A binder for this site on the ribosomal protein S18 acetylase RimI-like enzyme had to satisfy three kinds of chemistry at once: acidic side chains, a patch of tyrosine and leucine, and exposed backbone. Burying polar groups costs them their water, so shape and hydrogen bonding had to be solved together. All structures and outcomes here were computed, with no measurement of affinity behind them.

Target sequence: MIRVFNDDDIFDMTRIWNDAVLENNSIPQTETMSEQEAMHFFSDQYTAVYEENGKIAGLYILHPNNIGHCGHIANATYVVDKKMRGRHIGEQLVNDCLVQAKELGYSILQFNAVVCENVHAVHLYERLGFVNLGRIPGGYRNKEGDHDIYVMYQVL

Starting binder, a helical minibinder of 89 residues: MSEFERFLEELRPPLREDEDFSREDAEREIEAFLEEVSHRVPDEKYRRKVRRVGYMLMRHKQAVSAKLRRMSDEEAEEYFFRLGRRMAQ

Backbone model:
């Protein structure tokens, strides 16, 4: 079940998020968060969780991509508990996010930096109707070096 | 209409659409609303929910405001009812 997060979810959400930060291969953040920092971070945007039998298995954040004349474009980040991958949770999170982005008034959902080596995510996004606009060489930098990224979008 | 839905309606016309999100500005608006309604039976669970929805709406204010401009008052009431139910799950 996908729902907006509540305060009781913060321990699982922080763990799942911080694990993704430490993997250093998909999301752009480089620093883990405390639970207090995470509560503010998740509260300052539209944040939803995938919940199954009282356990959180994934989440997404949804926020503006830019401001002003570009404020009709949203951005999102999806994170699935690494122990729960391969169960279509990511697909369900993306589908819910597309509905909610439209409900919030956005016209476009855009990803700025999909790591090209994350072929499962790229294929998922393409299957769900995202258009791949092209490759930016070296757009994602980690300890293994620079990795190319795609910019992708979907009209809502 | 619940107090939650009323709160949502009072937040919908943010002052400046092209400004970046400011948690301090959002907090000021949210706490002013909570102070305005403080004379009612206080419920800390309700106040936390108001804060969470308020920060979220202020972060998305440009998209929400643009959508609301295209709605009648009746449509806007229905929209806020749906949003409130989603946020209360």
């Amino acid at each position: 079940m996908i729902r907006v997060f509540n305060d009781d979810d913060i321990f699982d959400m922080t763990r799942i998020w911080n694990d993704a930060v430490l993997e250093n291969n998909s999301i752009p953040q480089t620093e883990t968060m405390s639970e207090q920092e995470a509560m503010h971070f998740f509260s300052d945007q539209y944040t939803a969780v995938y919940e199954e039998n009282g356990k959180i298995a994934g989440l997404y954040i949804l926020h503006p991509n830019n401001i002003g004349h570009c404020g009709h474009i949203a951005n999102a980040t999806y994170v699935v508990d690494k122990k729960m991958r391969g169960r279509h949770i990511g697909e369900q999170l993306v589908n819910d996010c597309l509905v909610q982005a439209k409900e919030l008034g956005y016209s476009i959902l855009q990803f700025n930096a999909v790591v090209c080596e994350n072929v499962h995510a790229v294929h998922l996004y393409e299957r769900l109707g995202f258009v791949n606009l092209g490759r930016i060489p070296g757009g994602y930098r980690n300890k293994e070096g620079d990795h190319d990224i795609y910019v992708m979008y979907q009209v809502l | 209409m619940s107090e939650f839905e009323r709160f949502l309606e009072e937040l919908r016309p943010p002052l400046r659409e092209d400004e970046d999100f400011s948690r301090e500005d959002a907090e000021r608006e949210i706490e002013a609303f909570l102070e305005e309604v403080s004379h009612r039976v206080p419920d800390e669970k309700y106040r936390r929910k108001v804060r969470r929805v308020g920060y979220m709406l202020m972060r998305h204010k440009q998209a929400v405001s643009a959508k609301l401009r295209r709605m009648s008052d009746e449509e806007a009431e229905e929209y806020f009812f749906r949003l409130g139910r989603r946020m209360a799950q």

Each mutant was compared with the parent sequence, meaning the best design up to that point. Edits were always to the binder and came in pairs.

The first mutant carried Y55R and Q62R, both in helix 3. Y55 had grazed target S43 and D44, while Q62 lay against target G68 and G71 and hydrogen-bonded to the G68 backbone. It underperformed in silico. R55 brushed only S43, and R62 kept the packing but lost the hydrogen bond, perhaps because arginine was poorly suited to that backbone. Binder R52 gained contact with target S43, while binder F21 and R23 lost packing around target H40 and D44.

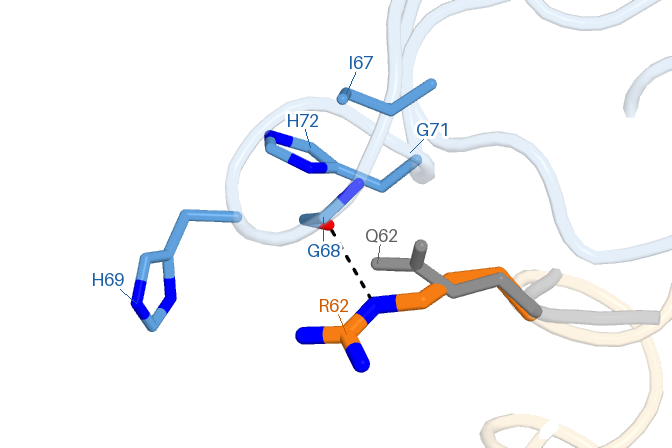
Q62R beside target G68 and G71, with the old side chain gray, the new one orange and target residues blue. Here and below, any dashes link polar atoms that lie close in one sampled model; the text counts only contacts that most of the models share.

H60S and Q62G shortened two helix 3 side chains. Besides Q62's contacts, this involved those of H60, which nestled among target Y46, L62, H63, L104 and Y106, hydrogen-bonding to Y106 and to the Y46 and L62 backbone. The pair underperformed badly in silico, and no reliable pose emerged. Serine may have been too short to reach these partners, and glycine both removed a side chain and probably loosened the helix.

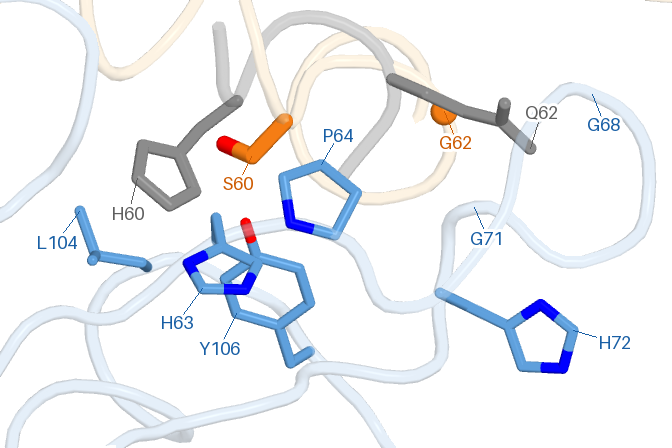
H60S and Q62G near target H63, G68, G71 and Y106.

In helix 4, Y79H was combined with L83M. Y79 had hydrogen-bonded to the backbone of target E103, and L83 had no persistent contact. This mutant fell far below the parent sequence in silico and could not be placed with confidence. Histidine plausibly lacked the reach of the tyrosine hydroxyl, though methionine may also have disturbed the binder's packing.

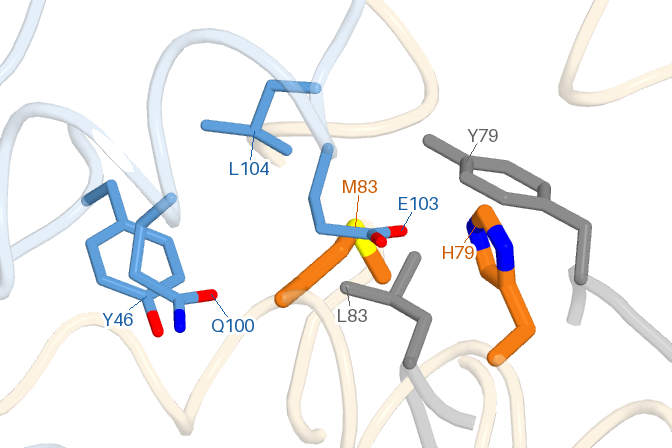
Y79H and L83M, overlaid on the earlier pose, near target Q100, E103 and L104.

R48P and M56Y altered a helix 3 salt bridge to target D7 and a contact with target Q45 and Y46, respectively. The result was a large underperformance in silico, with the binding mode unresolved. Proline removed the charge and likely distorted the helix, while a rigid tyrosine may not have fitted where flexible methionine had.

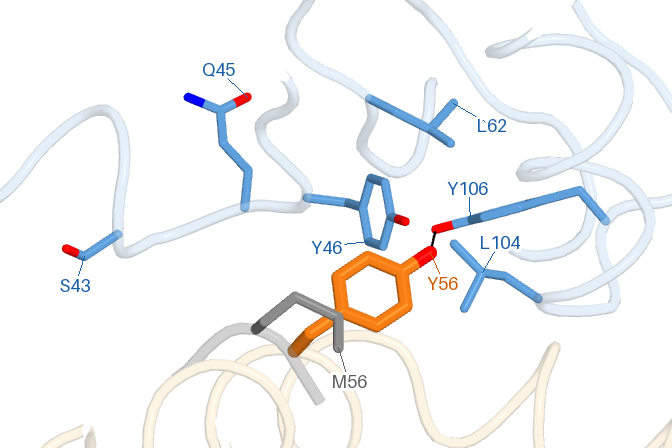
M56Y near target Q45, Y46 and L104.

Another mutant paired E19D, in a loop that skimmed target I67, with R52D in helix 3. R52 had rested on target F5 and hydrogen-bonded to its backbone. In silico it underperformed by a wide margin, giving no dependable pose. The charge reversal was the likelier cause, since aspartate could not donate that bond and would sit near acidic target D7.

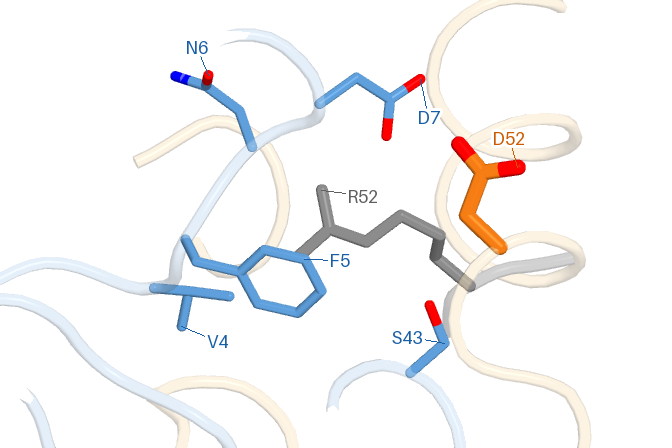
R52D, overlaid on the earlier pose, near target F5, D7 and S43.

E17T changed a helix 1 residue that just reached target G68, and A63H changed a helix 3 residue packed against target G105 and Y106. Together they underperformed in silico, and the pose was uncertain. An imidazole ring may have crowded a spot where a methyl group had let the helix approach closely.

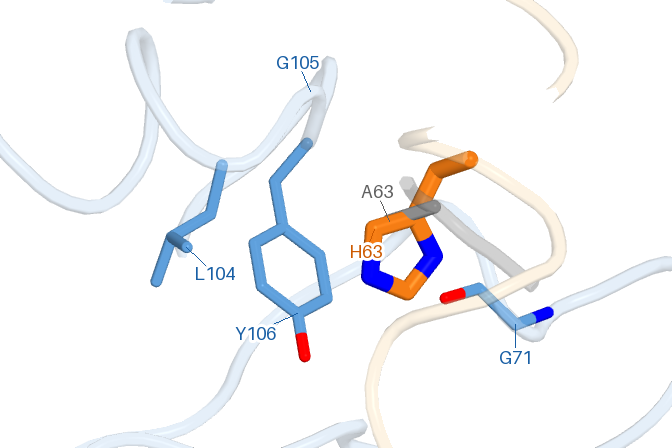
A63H beside target G105 and Y106.

H60Q came with R82Y, replacing the histidine that bonded to target Y46, L62 and Y106 and the helix 4 arginine that paired with target E103. The mutant greatly underperformed the parent sequence in silico and found no convincing placement. Tyrosine could not sustain the salt bridge, and glutamine, though polar, may have put its amide in the wrong place.

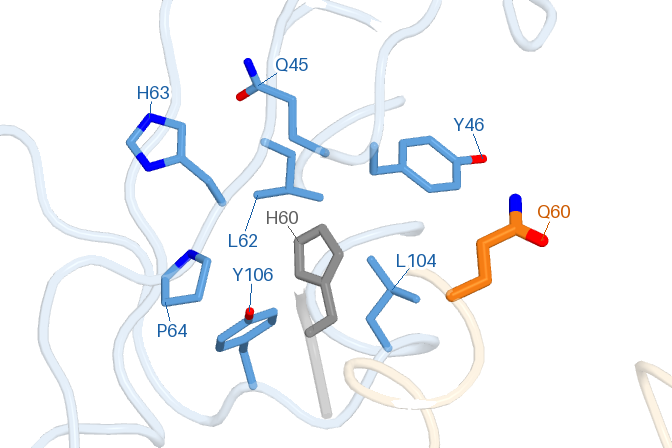
H60Q, overlaid on the earlier pose, among target Y46, L62, H63 and Y106.

Q62E put a charge on the residue that touched target G68 and G71, while E78A removed one from a helix 4 position with no lasting target contact. This mutant strongly outperformed in silico and became the parent sequence. E62 kept a hydrogen bond to the G68 backbone, presumably accepting it from the NH, although its packing there faded. A78 made no steady contact. New salt bridges joined binder K45 to target D8 and binder R59 to target D44, and binder R52 packed against target S43.

A carboxylate is a strong acceptor and alanine favors helices, so either edit could have helped seat the binder. The F21 and R23 packing vanished just as in the first mutant, suggesting that it was dispensable.

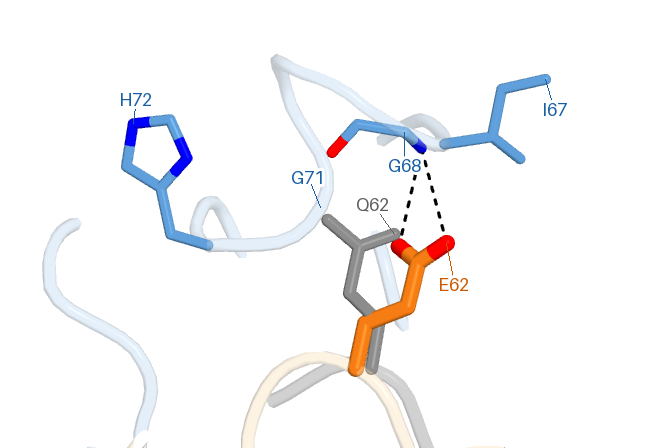
Q62E beside target I67, G68 and G71.

On this background, R52Y was joined by M87R. R52 now touched target F5, hydrogen-bonded to S43 and formed a salt bridge with D7, while M87 in helix 4 lay on target Y46. The pair underperformed severely in silico, leaving no trustworthy pose. Like aspartate before it, tyrosine at 52 offered no positive charge to this acidic region, and R87 may have brought a charge into a nonpolar contact.

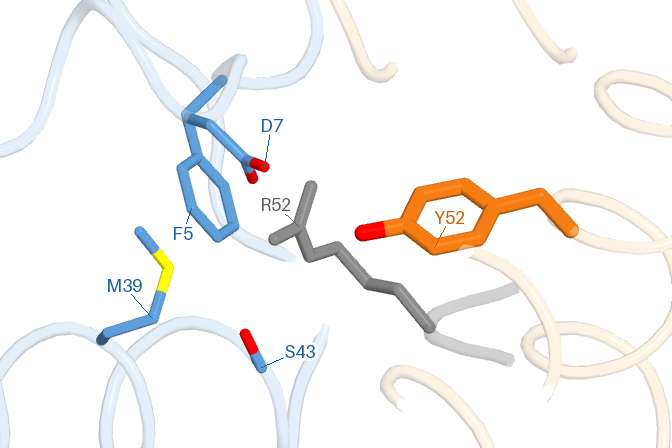
R52Y, overlaid on the earlier pose, near target F5, D7 and S43.

H60Y and L83M were then combined. H60 still held its network around target Y46, L62 and Y106, and L83 lightly touched target L104. A steep underperformance in silico followed, without a settled pose. Tyrosine was possibly too large for the recess, but L83M had also appeared in an earlier losing pair and could have shared the blame.

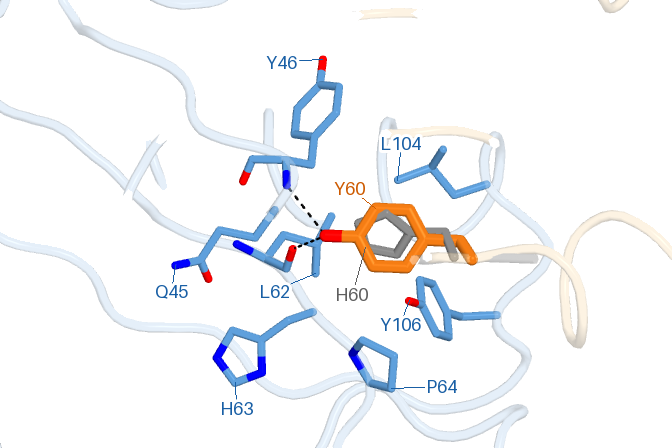
H60Y among target Y46, L62, H63 and Y106.

E62N and Y79R edited two backbone contacts, E62's with target G68 and Y79's with target E103, against which the tyrosine also packed. The parent sequence far outperformed this mutant in silico, and the new complex was poorly defined. Asparagine was shorter and uncharged, and flexible arginine probably could not replace the ring and hydroxyl, even beside a glutamate.

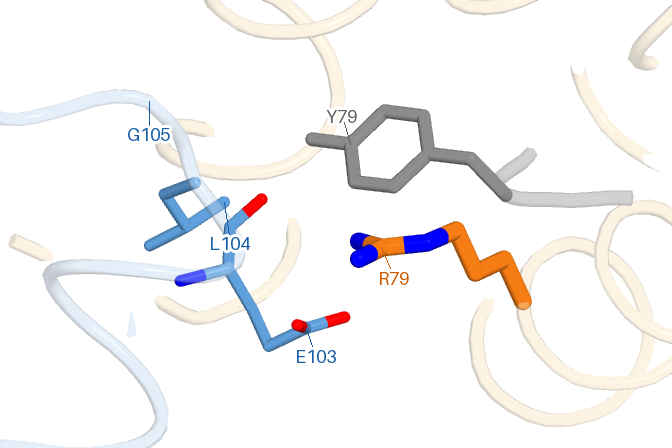
Y79R, overlaid on the earlier pose, near target E103, L104 and G105.

R48N and Y79N placed small amides where arginine had paired with target D7 and tyrosine had engaged target E103. They underperformed heavily in silico, with no credible pose. Both substitutions gave up reach, and the first gave up charge, so two separate anchors may have been lost together.

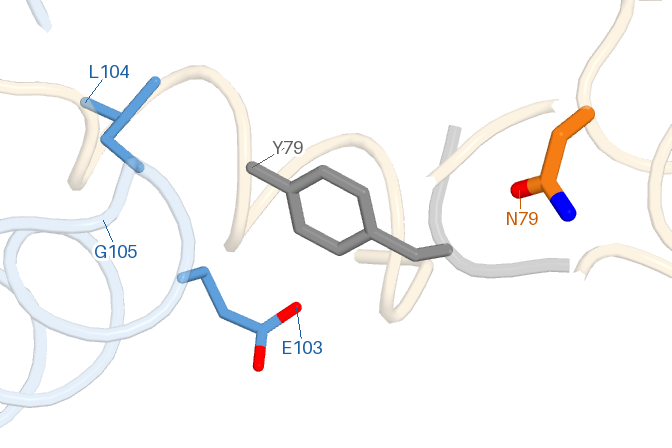
Y79N, overlaid on the earlier pose, near target E103, L104 and G105.

H60Y returned, now with K67N, in the recess by target Y106. K67, in helix 3, had hydrogen-bonded to the backbone of target K102 and touched G105. This mutant also underperformed greatly in silico and lacked a reliable placement. The repeat strengthened the suspicion that tyrosine crowded position 60, although asparagine may equally have fallen short of K102.

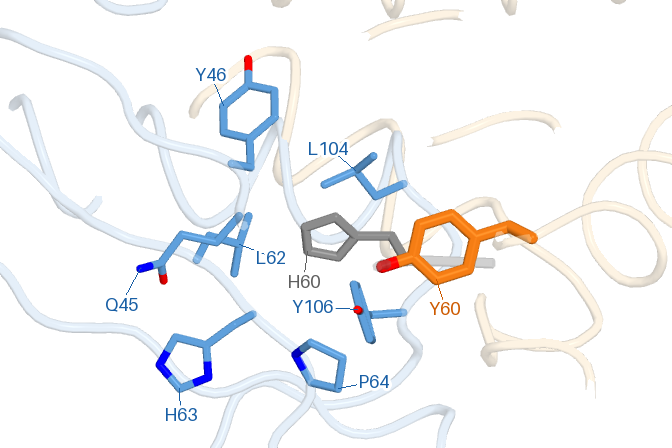
H60Y, overlaid on the earlier pose, near target Y46, H63, L104 and Y106.

R12L changed a helix 1 residue with no regular target contact, and H60N changed the histidine wedged among target Y46, L62, H63, L104 and Y106. The mutant outperformed in silico, and both edits were carried forward. L12 made no steady contact, and N60 retained only the hydrogen bond and packing with Y106. Binder R59 gained packing on target H63, binder E62 on target G71, and binder K67 bonded to the target E103 backbone.

Asparagine can place a polar atom much like histidine's nearer ring nitrogen, with less bulk, which serine, glutamine and tyrosine would not reproduce. That may have let the helix settle, but an effect of L12 on the fold could not be excluded.

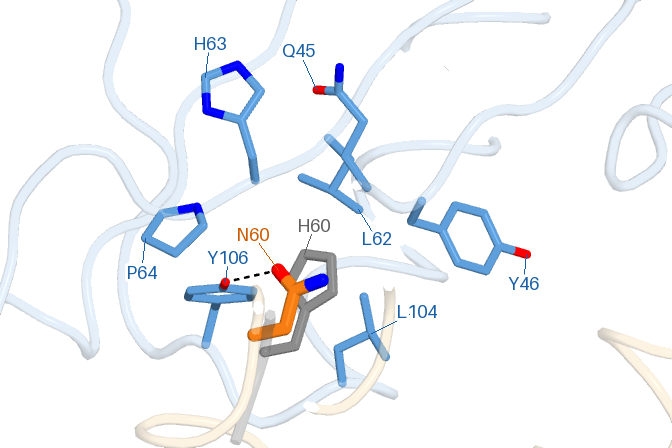
H60N among target Y46, L62, H63 and Y106.

K45R and E62L altered a helix 3 lysine paired with target D8 and the glutamate bonded to target G68 and packed against G68 and G71. In silico the mutant underperformed sharply, and its pose was indeterminate. Arginine preserved the charge, so suspicion fell mainly on leucine, which could not hydrogen-bond to the G68 backbone.

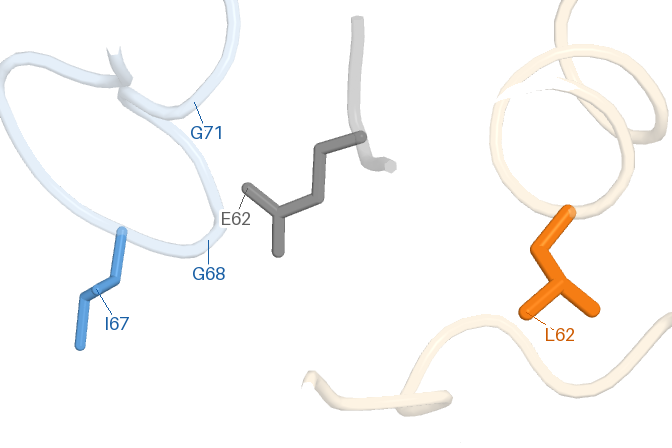
E62L, overlaid on the earlier pose, near target I67, G68 and G71.

The best design overall carried R12L, H60N, Q62E and E78A. It far outperformed the starting binder in silico, with a confidently predicted interface.

Final sequence: MSEFERFLEELLPPLREDEDFSREDAEREIEAFLEEVSHRVPDEKYRRKVRRVGYMLMRNKEAVSAKLRRMSDEEAEAYFFRLGRRMAQ

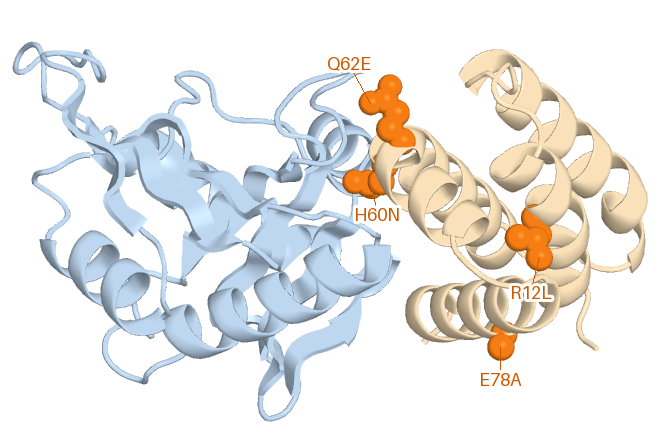
The final complex, with the target pale blue, the binder pale orange and side chains differing from the start as orange spheres.

The predictions favored an interface carried by helices 3 and 4, with long basic side chains facing the target's acids: binder K45 to D8, R48 and R52 to D7, R59 and helix 2's R23 to D44, and R82 to E103. Binder M56, V64, L83, R86 and M87 covered the surface around target Y46 and L104. Binder position 60 favored a compact polar group bonding to target Y106, position 62 an acceptor with glutamate's reach to target G68, and position 63 a small side chain. Binder K67 and Y79 supplied long hydrogen-bonding side chains for the target backbone at K102 and E103.

Because edits came in pairs, these preferences remained inferences. The predictions argued against removing positive charge at binder positions 48, 52 or 82, adding bulk at 56, 60 or 63, losing the hydrogen bond at 62, replacing Y79, or putting proline or glycine into helix 3.